Substitutions in a minibinder against a bacterial sigma factor

The target was an RNA polymerase sigma-70 factor (ECF subfamily) from Betaproteobacteria.

Target sequence: MIQSACDTAWPDQPERGNSTQAAAFGIQFCRMHDDQTDEVLMQRYAAGDMAAFETLYTRHRRGLYAFISRQSPQPAWVDDIFQDTWLAVTRARQTYQSTAQFRTWLYQIARHRLIDLIRQRDPLKLAELEADEEHDAVAGIASDRPGPDQQLEAHQQHQRLNQALAALPANQREAFLLREHGELSIDDIAQLTGVSTETAKSRLRYAIAKLKSALMGSV

Starting minibinder: MSEETRRKLFYRAVSMFKTYRDKYKREGTIDSKTLAKNSLIMAQDLAKGRPELEEELKKAINE

Predicted structure:
């Protein structure tokens, strides 16, 4: 009864040329380069195919983790939100409608978990997230800045980006991260966050402008 | 879904659970923990209402 999902879920050859160097070739290729769409993988997963889930997870885990890490007010929440998001995907797998992009659905789940935790633990942050347009009022998460030290340039650039992101109004940071890590379109961001396309576009435009200003210099 | 297909998918989920549980014991990574948990939930769902699969799952959990 058990069969490798790789053997059944790999109906075709990739566009790669002649692959007759048989054994060493097939194992790795089956796992990494079966480029079924997320939606097809979700259909297989909804039917119980864990190999499809493994592919979806591998494809999206880094972007999702980065999004959660940069949106969570507390580092201690990140792993729980990440795990709960994937558990929710598993439990809701049969309610997923393939007419929606999987990425939009995935990030919606993560966003809902994040909002739920903020509602429970930090109601003032919730008010910031639910306001239609948080203009210049409050930097999101507090930023603390180490002194100017130019040792590891790549490490310092990463820290400067994280600090600049934390200083954005929460809605603007969210729009940017959904674009950057979720690769969602403006229309998808608008739908996910419950605003007009014009509002989503504006949030993203302001976020980019503020990040450029904050990171000005030899970046 | 046929019962033959259900059994195939069940044993695949159990195999993945064991693999990632063992990886989690060695490495303690969030990836291995997440994959182990999701594999277990799928195995539980596929075994529901099938006493022989439920017993196999209990054995796998206790290994």
């Amino acid at each position: 009864m058990i069969q490798s999902a790789c053997d059944t879920a790999w109906p075709d050859q990739p566009e790669r040329g002649n692959s007759t160097q048989a054994a060493a070739f097939g194992i790795q290729f089956c796992r990494m380069h079966d480029d079924q769409t997320d939606e097809v993988l979700m259909q297989r997963y909804a039917a119980g195919d864990m190999a499809a889930f493994e592919t979806l997870y591998t494809r999206h885990r880094r972007g999702l983790y980065a999004f959660i890490s940069r949106q969570s007010p507390q580092p201690a929440w990140v792993d729980d939100i990440f795990q709960d998001t994937w558990l929710a995907v598993t439990r809701a797998r049969q309610t997923y409608q393939s007419t929606a992009q999987f990425r939009t659905w995935l990030y919606q789940i993560a966003r809902h978990r994040l909002i739920d935790l903020i509602r429970q633990r930090d109601p003032l942050k919730l008010a910031e997230l639910e306001a239609d347009e948080e203009h210049d009022a409050v930097a999101g998460i507090a930023s603390d800045r180490p002194g100017p030290d130019q040792q590891l340039e790549a490490h310092q650039q990463h820290q400067r980006l994280n600090q600049a992101l934390a200083a954005l109004p929460a809605n603007q940071r969210e729009a940017f991260l959904l674009r950057e890590h979720g690769e969602l379109s403006i229309d998808d961001i608008a739908q996910l966050t419950g605003v007009s396309t014009e509002t989503a576009k504006s949030r993203l435009r302001y976020a980019i402008a503020k990040l450029k200003s904050a990171l000005m210099g030899s970046v | 879904m046929s019962e033959e297909t259900r059994r195939k998918l069940f044993y695949r989920a159990v195999s993945m659970f064991k693999t990632y549980r063992d990886k989690y014991k060695r490495e303690g990574t969030i990836d291995s923990k997440t994959l182990a948990k999701n594999s277990l939930i799928m195995a539980q769902d596929l075994a529901k209402g099938r006493p022989e699969l439920e017993e196999e799952l209990k054995k796998a959990i206790n290994e």

All structures and outcomes here were computed predictions, and no binding was measured.

The first candidate combined Glu4Ile in the binder's first helix with Asn38Ile in its second, and was predicted to bind far more weakly. Glu4 had made no steady contact, whereas Asn38 had rested against the target's Phe53, Trp86 and Leu87 and hydrogen-bonded to its Thr90. Isoleucine could not supply that bond, but no reliable complex emerged, and neither substitution could be blamed alone. The starting design remained the incumbent.

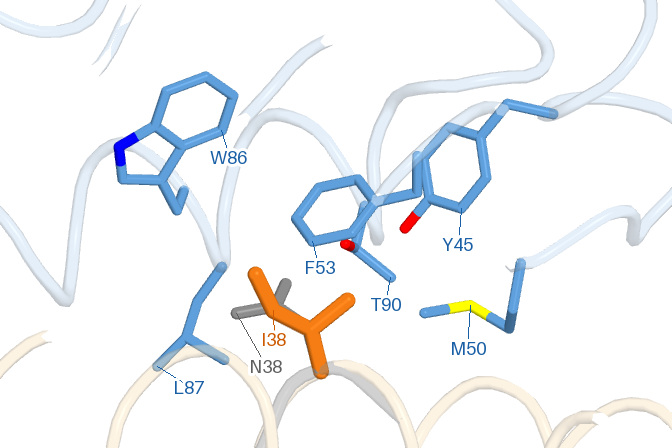
Asn38Ile overlaid on the earlier pose near target Phe53, Trp86, Leu87 and Thr90, with the old side chain gray, the new one orange and target residues blue. In every panel, a dashed line is a polar contact in that particular model; only those that persist from model to model count as bonds in the text.

Thr34Ile, in the second helix, was predicted to boost binding greatly. Threonine had touched the target's Tyr57 and Trp86; isoleucine kept both and also reached Phe82 and Gln83, while the binder's Lys33 gained a hydrogen bond to that glutamine. A larger, wholly nonpolar side chain probably suited this aromatic patch better than one bearing a hydroxyl. This candidate became the incumbent.

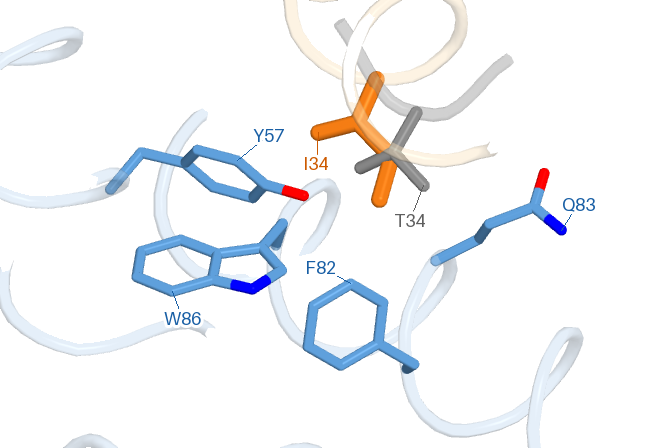
Thr34Ile among target Tyr57, Phe82, Gln83 and Trp86.

Lys8Arg, in the first helix, was predicted to diminish binding. Lysine had no consistent partner. Arginine formed a hydrogen bond to the target's Tyr65 and a salt bridge to its Asp79, but with the binder in a different pose, so these were not simple additions to the existing interface. Lysine was retained.

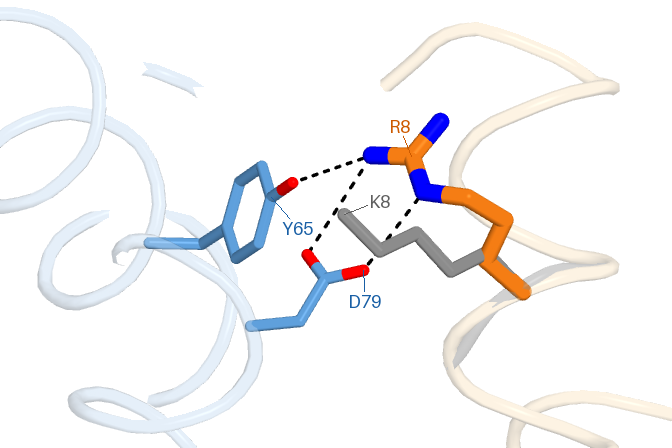
Lys8Arg beside target Tyr65 and Asp79, with the old binder overlaid on the new pose.

With Tyr20Trp, also in the first helix, the binder was predicted to bind more weakly. Tyrosine had lain against the target's Glu54 and hydrogen-bonded to it, whereas tryptophan only grazed it. The bulkier ring apparently could not place its donor where the tyrosine hydroxyl had been, and the substitution was dropped.

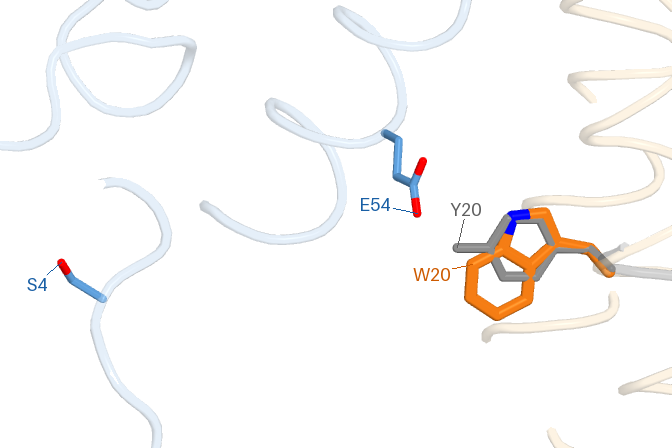
Tyr20Trp near target Ser4 and Glu54.

Met16Asp, one turn earlier, was predicted to be very harmful. Methionine had leaned on the target's Met50 and Glu54. Aspartate gave up that packing and put a negative charge beside the glutamate, a likely source of repulsion. The binder's Lys37 picked up target Leu87, but its Leu9 lost target Asp49 and its Met42 lost target Met50. The incumbent stood.

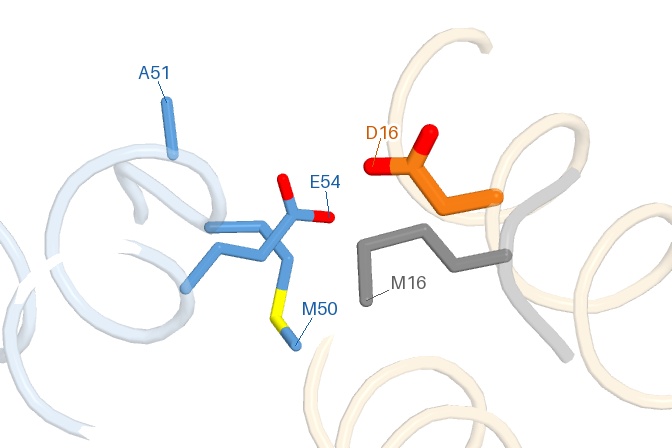
Met16Asp beside target Met50, Ala51 and Glu54.

Ile30Gly, in the second helix, was predicted to diminish binding sharply. Isoleucine had nestled against the target's Asp79, Phe82 and Gln83. Glycine held none of them, and the binder's Lys33 also let go of Gln83, although its Lys37 reached target Leu87. Removing the side chain probably left this surface uncovered and may have loosened the helix. Isoleucine stayed.

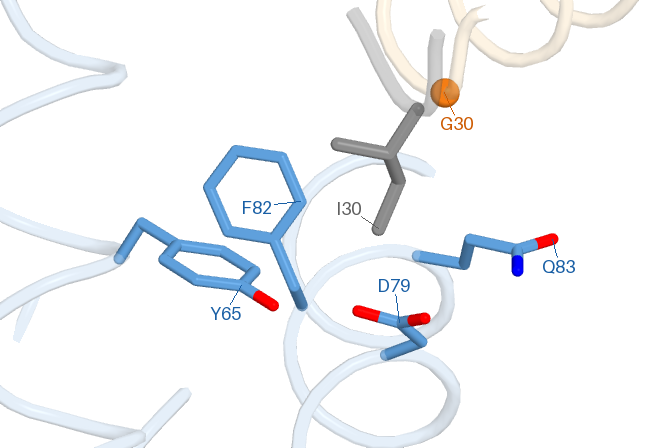
Ile30Gly near target Asp79, Phe82 and Gln83.

The next candidate paired Ser15Lys in the first helix with Met42Gln in the second, and was predicted to bind more tightly. Position 15 made no lasting contact in either form. Met42 had touched the target's Tyr45, Gly48, Met50 and Arg93. Glutamine still packed against the first three, and its amide hydrogen-bonded to Arg93 and to the backbone of Tyr45 and Gly48. Those bonds offered a plausible explanation, though neither substitution was tried alone. Both entered the incumbent.

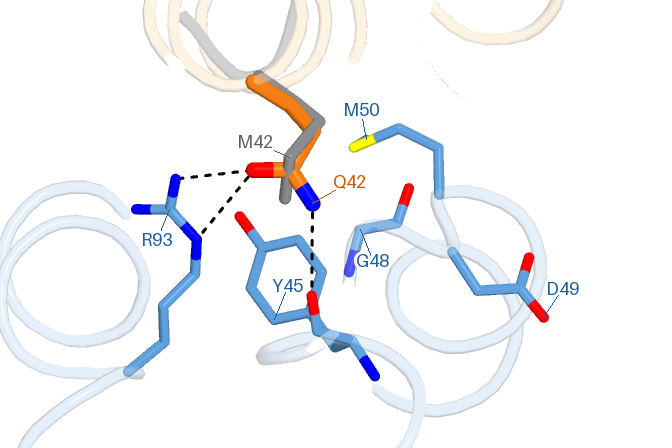
Met42Gln among target Tyr45, Gly48, Met50 and Arg93.

Asn38Met, in the second helix, was predicted to be helpful. In the incumbent, asparagine had contacted the target's Phe53 and hydrogen-bonded to its Thr90. Methionine packed against both, and against Trp86 and Leu87. This nonpolar coverage seemed to outweigh the loss of that bond and of the one between binder Gln42 and the target's Gly48 backbone. The flexible chain may have fitted where the branched isoleucine could not, although that earlier candidate had also carried Glu4Ile. Met38 was carried forward.

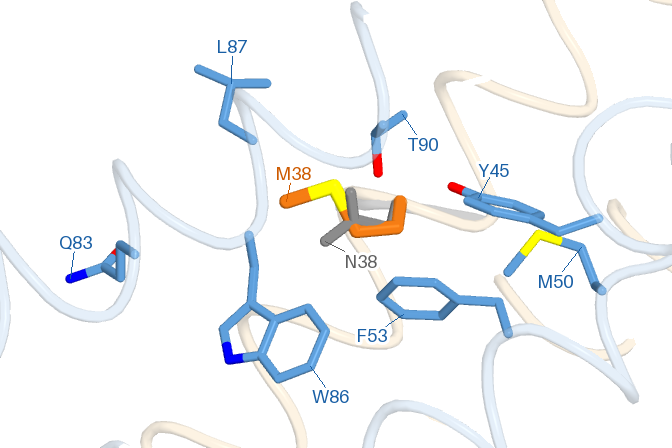
Asn38Met among target Phe53, Trp86, Leu87 and Thr90, with the old binder overlaid on the new pose.

For Ile30Lys, binding was predicted to be much weaker. Lysine kept the target's Phe82 and reached its Tyr65, but left Asp79 and Gln83, forming no salt bridge with the aspartate. Binder Gln42 regained its bond to target Gly48, while binder Lys33 lost Gln83, as it had with glycine at position 30. Both results suggested a need for compact hydrophobic bulk here, and isoleucine was kept.

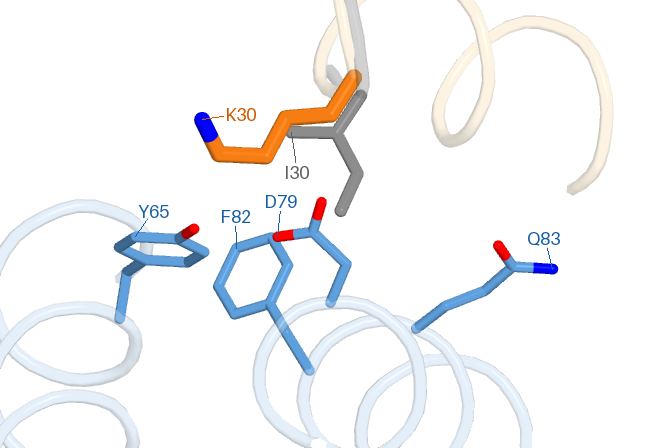
Ile30Lys near target Tyr65, Asp79, Phe82 and Gln83.

Leu9Lys in the first helix and Asp31Glu in the second were together predicted to diminish binding severely. Leu9 had covered the target's loop residues Gly48 and Asp49. Asp31 had lain against the target's Tyr57 and Arg61, hydrogen-bonding to the former and making a salt bridge with the latter. The candidate yielded no trustworthy pose, so the new charge at 9 could not be separated from the longer acid at 31. Neither was adopted.

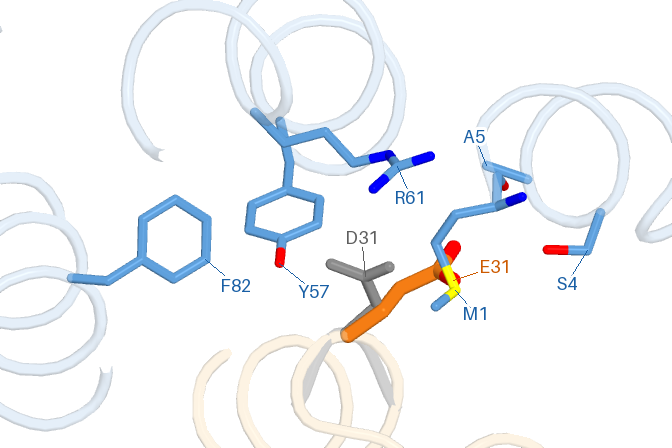
Asp31Glu overlaid on the earlier pose near target Tyr57 and Arg61.

Leu9Ile was predicted to be very harmful. Isoleucine still touched the target's Gly48 but no longer its Asp49, while binder Gln42 recovered its bond to the Gly48 backbone. Branching nearer the main chain may have spoiled the fit against the loop, but the contacts hardly explained so large an effect. The incumbent was unchanged.

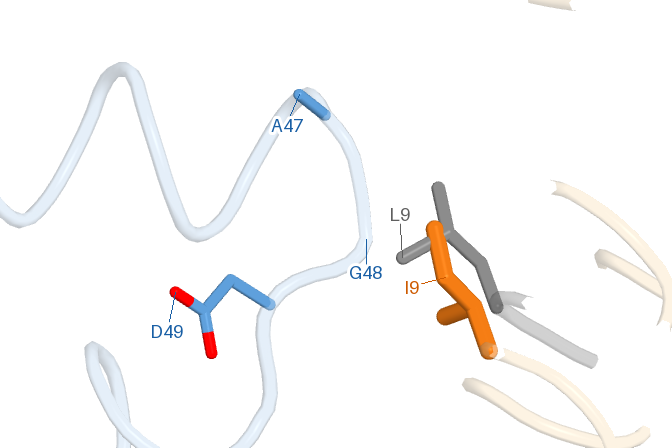
Leu9Ile beside target Ala47, Gly48 and Asp49.

A candidate carrying Ile34Lys was predicted to bind far more weakly. Isoleucine had sat among the target's Tyr57, Phe82, Gln83 and Trp86, and with lysine no dependable complex was found. Burying a charge there was probably costly, in keeping with the earlier preference for isoleucine over polar threonine. Ile34 remained.

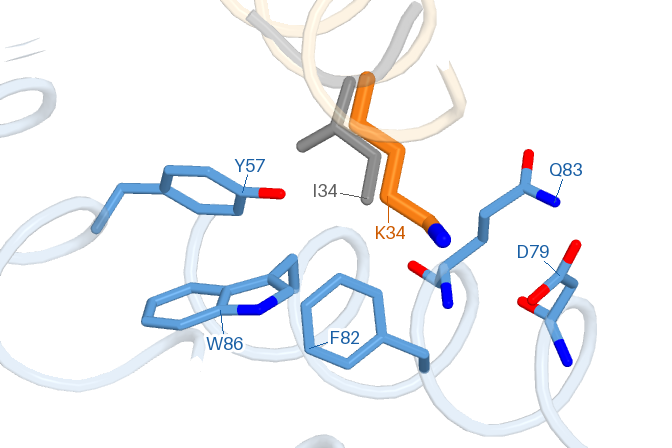
Ile34Lys overlaid on the earlier pose among target Tyr57, Phe82, Gln83 and Trp86.

Tyr20Arg was predicted to diminish binding. Arginine replaced the tyrosine's hydrogen bond to target Glu54 with a salt bridge, and binder Gln42 again bonded to target Gly48. The contacts did not account for the decline, though a flexible ion pair may gain little over solvation by water. Tyrosine, favored over both tryptophan and arginine, stayed.

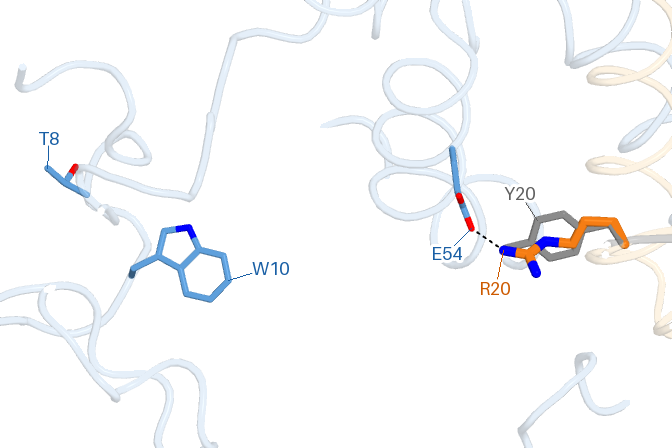
Tyr20Arg near target Thr8, Trp10 and Glu54.

Ala13Arg in the first helix, combined with Gln42Leu in the second, was predicted to diminish binding greatly. Alanine had just brushed the target's Met50; arginine packed against it and hydrogen-bonded to the Gly48 backbone. Leucine contacted the target's Tyr45 and Met50 but forfeited the glutamine's bonds to the Tyr45 backbone and Arg93. Binder Met38 gained target Met50, while binder Leu9 and Met16 lost target Gly48 and Glu54, respectively. Crowding by arginine, the missing amide or both may have been responsible, and the pair was discarded.

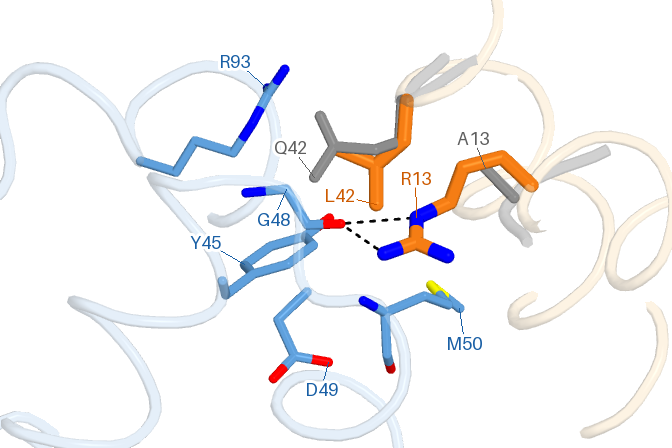
Gln42Leu and Ala13Arg near target Tyr45, Gly48, Met50 and Arg93.

Asp31Thr and Leu46Lys, both in the second helix, were jointly predicted to be very harmful. Threonine preserved the packing and hydrogen bond with target Tyr57 but lost Arg61 and its salt bridge. Leu46 had only skimmed target Gly48, lysine found no stable partner, and binder Gln42 lost its bond to the target's Tyr45 backbone. The missing salt bridge was a likely contributor, but its share was not isolated. The incumbent held.

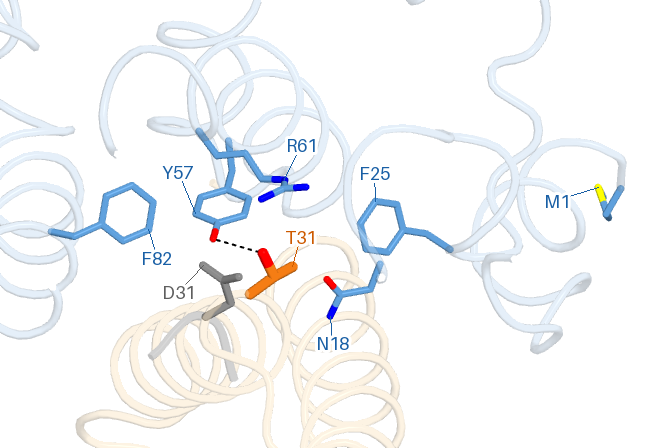
Asp31Thr beside target Tyr57 and Arg61.

The best design overall carried Ser15Lys, Thr34Ile, Asn38Met and Met42Gln, and was predicted to bind far more tightly than the starting minibinder.

Final sequence: MSEETRRKLFYRAVKMFKTYRDKYKREGTIDSKILAKMSLIQAQDLAKGRPELEEELKKAINE

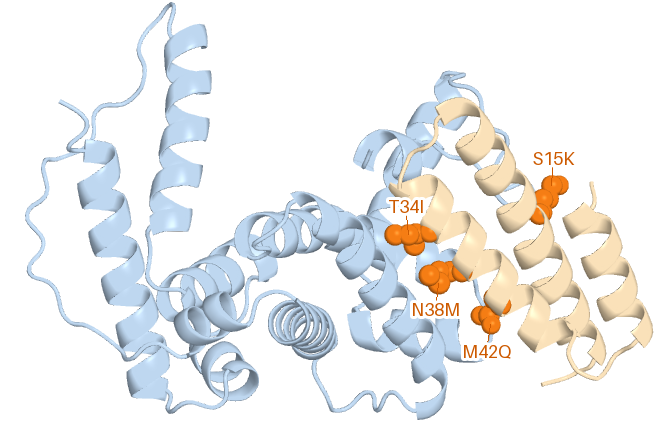
The final complex, with the target pale blue, the binder pale orange and the side chains that differ from the start as orange spheres.

The predictions favored a nonpolar face on the binder's second helix, with isoleucine at 30 and 34 and methionine at 38 covering the target's Phe53, Tyr57, Phe82, Trp86 and Leu87, alongside the binder's untested Leu35 and Ile41. Polar partners surrounded this face: binder Asp31 met target Tyr57 and Arg61, binder Lys33 met target Gln83, and binder Gln42 and Asp45 met target Arg93. The preferences for aspartate at 31 and glutamine at 42 rested only on paired substitutions. On the first helix, the predictions favored leucine at 9 against the target's loop, an uncharged packing residue such as methionine at 16, and tyrosine at 20 for the target's Glu54. They disfavored lysine at 30 or 34, glycine at 30, isoleucine at 9, an acid at 16 and tryptophan at 20, as well as arginine at 8 or 20, even though it formed a new salt bridge.